Engineer: The target is N-(5'-phosphoribosyl)anthranilate isomerase from Zygosaccharomyces bailii: MIAKICGLQSVEAAQQAVDNGADLIGVICVPNRKRTVDPEIARSISKICHGTGTRLVGVFRNQPKEEVRQLAQEYELDVVQLHGDEDWQEYASYVGLPLLKRVVFPRDVSLVSQMDGEVCTPLFDSEAGGSGEKLDWQAIGSWFQDSQLTRGYLLAGGLSPDNVVEALRVPGVVGVDVSGGVETDGTKDLAKIKQFLELYKVNVN

The starting binder is a nanobody, numbered sequentially along its chain: QLQLVESGGGLVQAGGSMRLSCAASRNIGNFLVGWHRQAPGKQRELVAKILRGNAFYADSVKGRFTISRDNTKNTVYLQMNSLKVEDTAVYYCAAFDARSLESYWGQGTQVTVSS

The predicted pose of the binder on its target:
Amino acid sequence: MIAKICGLQSVEAAQQAVDNGADLIGVICVPNRKRTVDPEIARSISKICHGTGTRLVGVFRNQPKEEVRQLAQEYELDVVQLHGDEDWQEYASYVGLPLLKRVVFPRDVSLVSQMDGEVCTPLFDSEAGGSGEKLDWQAIGSWFQDSQLTRGYLLAGGLSPDNVVEALRVPGVVGVDVSGGVETDGTKDLAKIKQFLELYKVNVN
Amino acid sequence: QLQLVESGGGLVQAGGSMRLSCAASRNIGNFLVGWHRQAPGKQRELVAKILRGNAFYADSVKGRFTISRDNTKNTVYLQMNSLKVEDTAVYYCAAFDARSLESYWGQGTQVTVSS
């Protein structure tokens, strides 16, 4: 089971996530977005992670694989998240890191089956991606129960301290990913990050 | 870094019972663990999987097979009852670690059900 805090743009918020036992932290490597990470901040966050058990994820959307590998090396990423329409297979061998791939339920269920047993792990989010919209967890869980999948999946989309406990109980969930649900007025809220991770820790034992 | 070793396979008569064990080299209590089987000339298929307290079964084995785990022994079990000739296969244990995003497979154990 893992907890991921995504969209970090400050050393303080990254340190809060690490101090409270986040397994993954994410920085947005898509250019010209509200949550795009400053390169100097990304490098500082990377240094924080290397002294701990927390791994750094870079989030990309339809950038060329050459750019993804360059930034993965520059920021010393541990994991690459492909959040667009990428063919994950083109990236897997070229980037040389574990992949997370944004998938949409039920549209992408055949794609999720193709990832099973591979270096790419599915992350369910809304069709718009990063919209904060909550997914149909009962439908996803029921689909997983009837599946031949050997691996689980991450849930994203509309998570917060108020619903993380429910998310952790969905059949097949091996991780939870939160971004907007730990923000106040568009900025990471240190108290919400702590609350989310405390609820996670109590409920995965 | 994680090793999985299956045991408990062998020859059994139809209608009989058998218990498979998957011993892990370290704690796998938080892993998604599954039993898979591959009959001669067929594709490998999932038989049962367990994540935390939730167990899942293929339709062909529901009511006859039970997956369980003992975290004190780092071991996952498959109890197989009312065995059929169609259950003859090599049985594999697999585990997925979400923290490393890696999967691990055992070498397999043969189960043969005679009529």

Analyst: Every structure and effect here comes from comparing computed models of the interface, with nothing measured.

Engineer: The first step is L32W/L51M/F56R. Binder Leu32 rests against target Thr150 and Arg151, Leu51 against target Gly172 and Val174, and Phe56 against target Phe144 and Gln145. Is the effect on affinity positive, negative, or null?

Analyst: Negative, as predicted, so the start remains the reference. No reliable pose emerges, and no single change can be blamed.

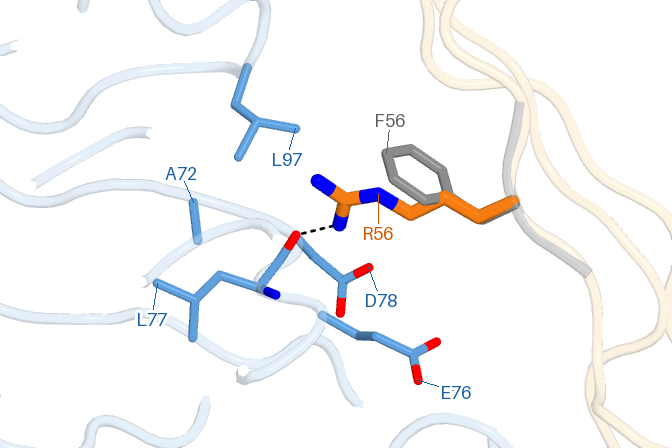
F56R near target Glu76, Leu77 and Asp78, with the old binder overlaid on the new pose, the old side chain gray, the new orange and target residues blue. Throughout, dashed lines are the polar contacts of just the one model drawn; the text counts only contacts that most of the models share.

Engineer: Would L32R alone, replacing the leucine against target Thr150 and Arg151, outcompete the reference?

Analyst: No, it would plausibly lose. Its placement is uncertain, but a positive charge beside target Arg151 may be unwelcome.

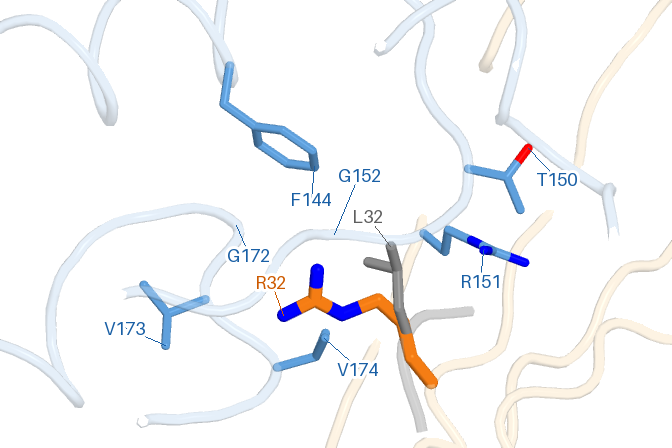
L32R with target Phe144, Thr150 and Arg151.

Engineer: Binder Lys49 lies against target Phe144 and hydrogen-bonds to Ser147 and the backbones of Phe144, Ser147 and Leu149. Does K49Y gain affinity?

Analyst: No, predicted affinity falls, with no dependable pose. Tyrosine probably cannot replace an ammonium group that reaches several backbone oxygens at once.

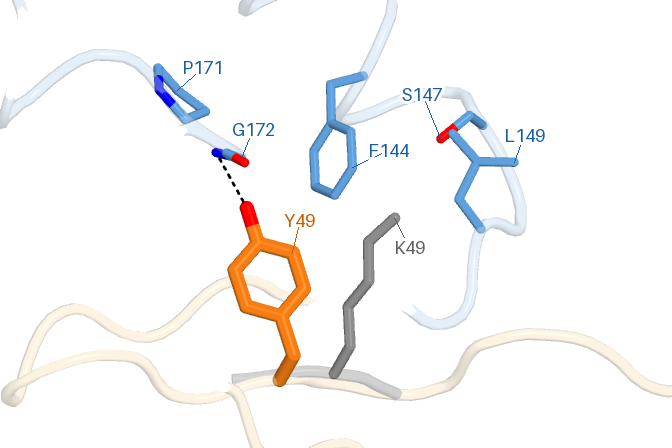
K49Y with target Phe144, Ser147 and Leu149.

Engineer: L32I/K49F/F96E alters those same two binder positions plus Phe96, which contacts target Arg151 and Val174. Positive, negative, or null?

Analyst: Negative in the model, and the pose is unresolved. Losing lysine's hydrogen bonds could contribute, though these changes are not separated.

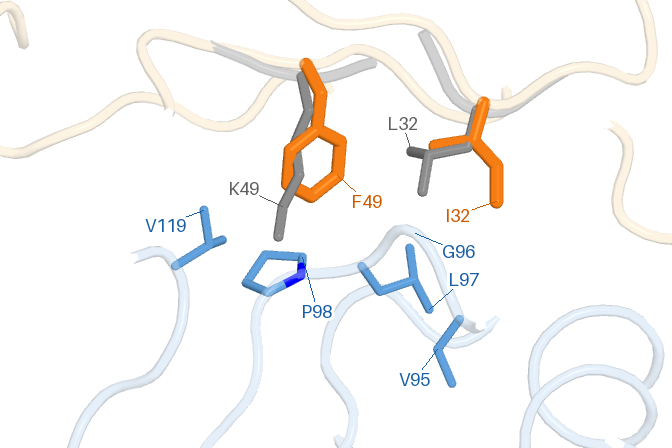
K49F and L32I with target Val95, Pro98 and Val119.

Engineer: Would L32S, shrinking the side chain against target Thr150 and Arg151, beat the reference?

Analyst: No, it is expected to lose, again without a trustworthy pose. Since serine and arginine both fare worse, leucine's nonpolar packing probably matters.

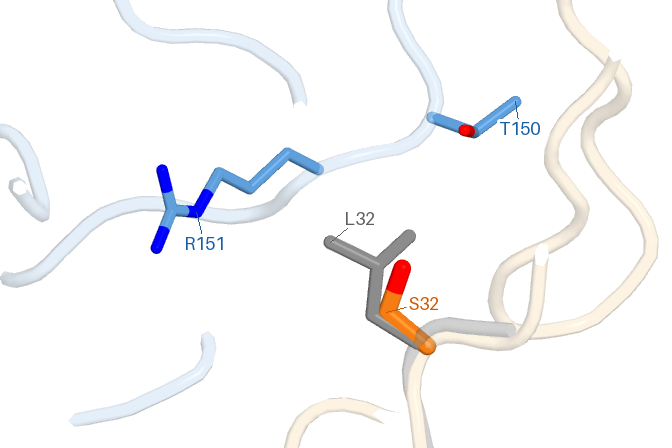
L32S with target Thr150 and Arg151.

Engineer: Does L51M alone, at the contact with target Gly172 and Val174, raise affinity?

Analyst: No, predicted affinity is about unchanged, so leucine stays. Methionine meets target Val173 and Val174, suggesting that either hydrophobic residue serves. The first step's loss therefore probably involves its other changes.

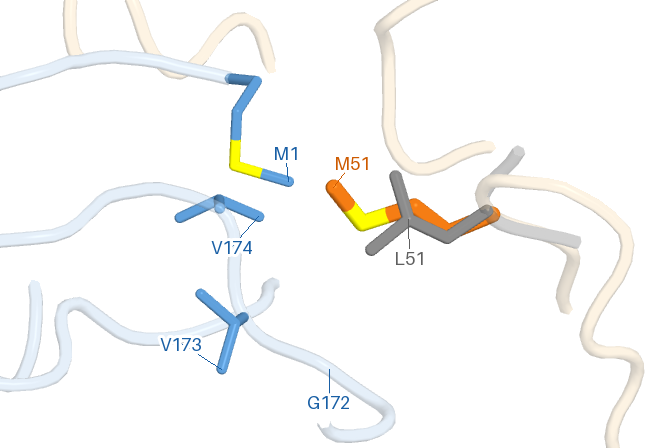
L51M with target Gly172, Val173 and Val174.

Engineer: Binder Gly53, in CDR2, has no consistent target contact. Is G53D positive, negative, or null?

Analyst: Positive, by prediction, and it becomes the reference. Aspartate also lacks a steady partner, but binder Asn54 now meets target Pro171, and binder Arg99 hydrogen-bonds to target Met1's backbone. Replacing flexible glycine may steady the loop.

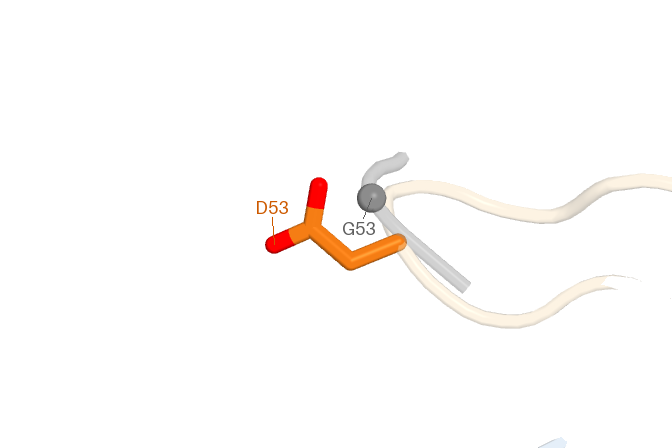
G53D, with no target residue near enough to draw.

Engineer: Would N54E, at that contact with target Pro171, outcompete the new reference?

Analyst: Plausibly not; they look evenly matched, so asparagine stays. Glutamate only grazes target Gln145 and Pro171. Hydrogen bonds appear to target Arg55 and Arg151 and vanish at Phe144 and Leu168, perhaps cancelling out.

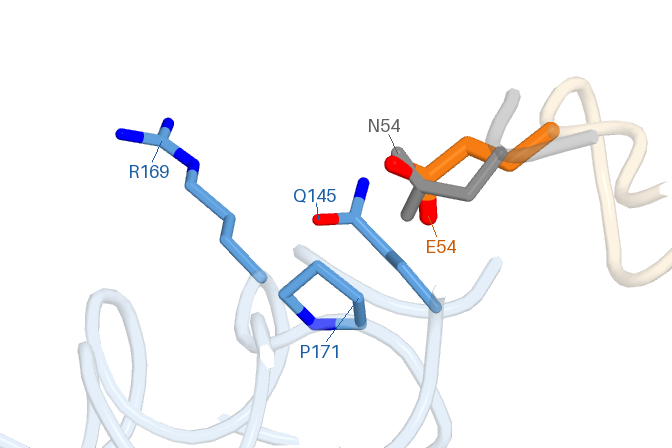
N54E with target Gln145, Arg169 and Pro171.

Engineer: Binder Asn30, in CDR1, touches target Met1. Is N30T a gain in affinity?

Analyst: No, modelled affinity holds about level, and the change is dropped. Threonine touches target Met1 and Asn205, while contacts elsewhere come and go, apparently with no net benefit.

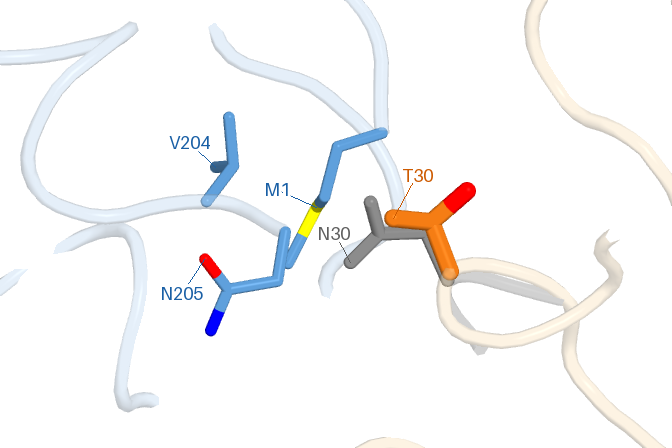
N30T with target Met1, Val204 and Asn205.

Engineer: Binder Phe96, in CDR3, leans on target Arg151. Is F96S positive, negative, or null?

Analyst: The prediction is negative, with no convincing pose. Serine probably lacks the broad surface that an aromatic ring offers arginine.

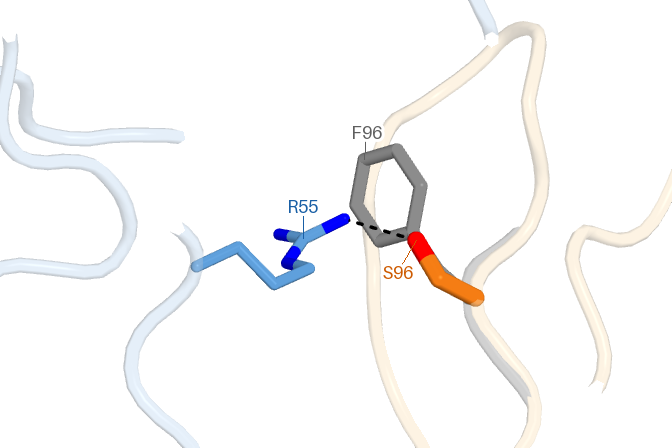
F96S with target Arg55.

Engineer: Binder Ala55 brushes target Gln145, and binder Ser100 brushes target Arg55. Binder Arg99 forms a salt bridge with target Asp23, touches Ile2, and makes hydrogen bonds involving backbone with Met1 and Arg55. Would A55T/R99K/S100L outcompete the reference?

Analyst: Yes, it is expected to, and all three carry forward. Binder Lys99 keeps the salt bridge and the backbone bond to target Arg55. Binder Thr55 has no stable contact here, and binder Leu100 only skims target Arg55. These contacts do not explain the gain, and no change can be credited alone.

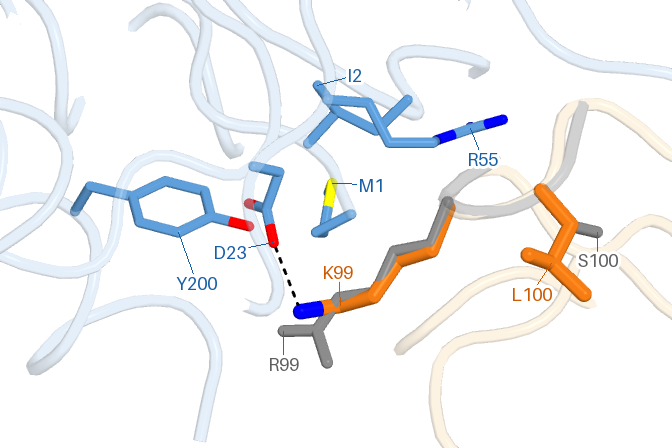
R99K and S100L with target Ile2, Asp23 and Arg55.

Engineer: Binder Asn54 still sits against target Pro171. Does N54D gain affinity?

Analyst: Yes, predicted affinity improves, making this the reference. Aspartate keeps that contact, and binder Arg52 gains hydrogen bonds to the backbones of target Val170 and Val173, although binder Phe96 loses touch with target Val174. Glutamate brings no gain on an earlier reference, so charge alone seems insufficient; the shorter acid may position the loop better.

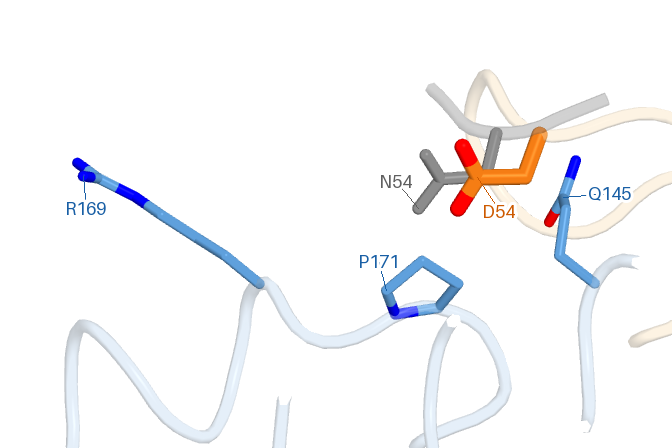
N54D with target Gln145, Arg169 and Pro171.

Engineer: F96Q swaps the ring against target Arg151 for an amide. Positive, negative, or null?

Analyst: Strongly negative in the prediction, with the pose in doubt. Neither serine nor the longer glutamine substitutes, which suggests a need for a large nonpolar or aromatic face.

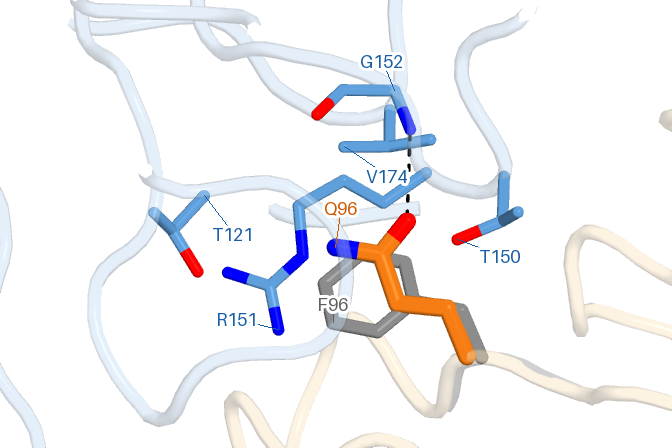
F96Q with target Thr121, Arg151 and Val174.

Engineer: Binder Ser103 scarcely reaches target Arg151. Would S103T outcompete the reference?

Analyst: Plausibly yes, by a slight predicted margin, so it is kept. Threonine's contact is just as faint, leaving the gain unexplained.

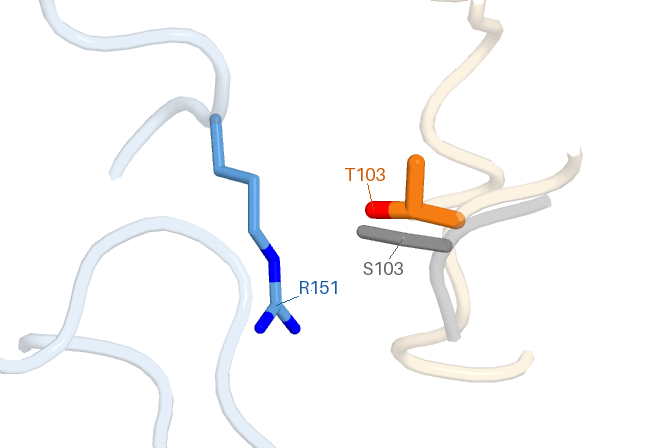
S103T with target Arg151.

Engineer: Which design comes out best overall?

Analyst: The one carrying G53D/N54D/A55T/R99K/S100L/S103T, predicted to bind far better than the start, with a confidently modelled interface: QLQLVESGGGLVQAGGSMRLSCAASRNIGNFLVGWHRQAPGKQRELVAKILRDDTFYADSVKGRFTISRDNTKNTVYLQMNSLKVEDTAVYYCAAFDAKLLETYWGQGTQVTVSS

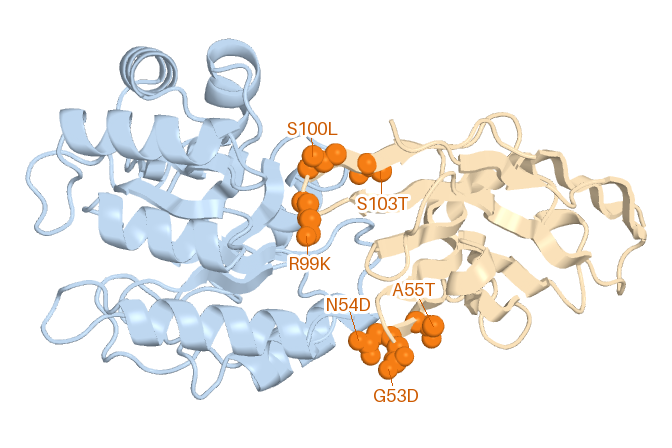
The final complex, with the target pale blue, the binder pale orange and side chains that differ from the start as orange spheres.

Engineer: What does this target want from a binder?

Analyst: The predictions favor three binder anchors along the target stretch from Phe144 to Arg151: nonpolar Leu32, Lys49 donating hydrogen bonds to backbone, and aromatic Phe96. In CDR2 they favor leucine or methionine at 51 against target Val174, and aspartates at 53 and 54, which may help indirectly by shaping the loop.

The best model also keeps a positive charge at binder position 99 facing target Asp23, and nestles binder Leu101 among target Val79, Pro98, Leu100 and Thr121, though no step tests removing either feature. The predictions argue against arginine or serine at binder position 32, tyrosine at 49, and polar replacements for the ring at 96.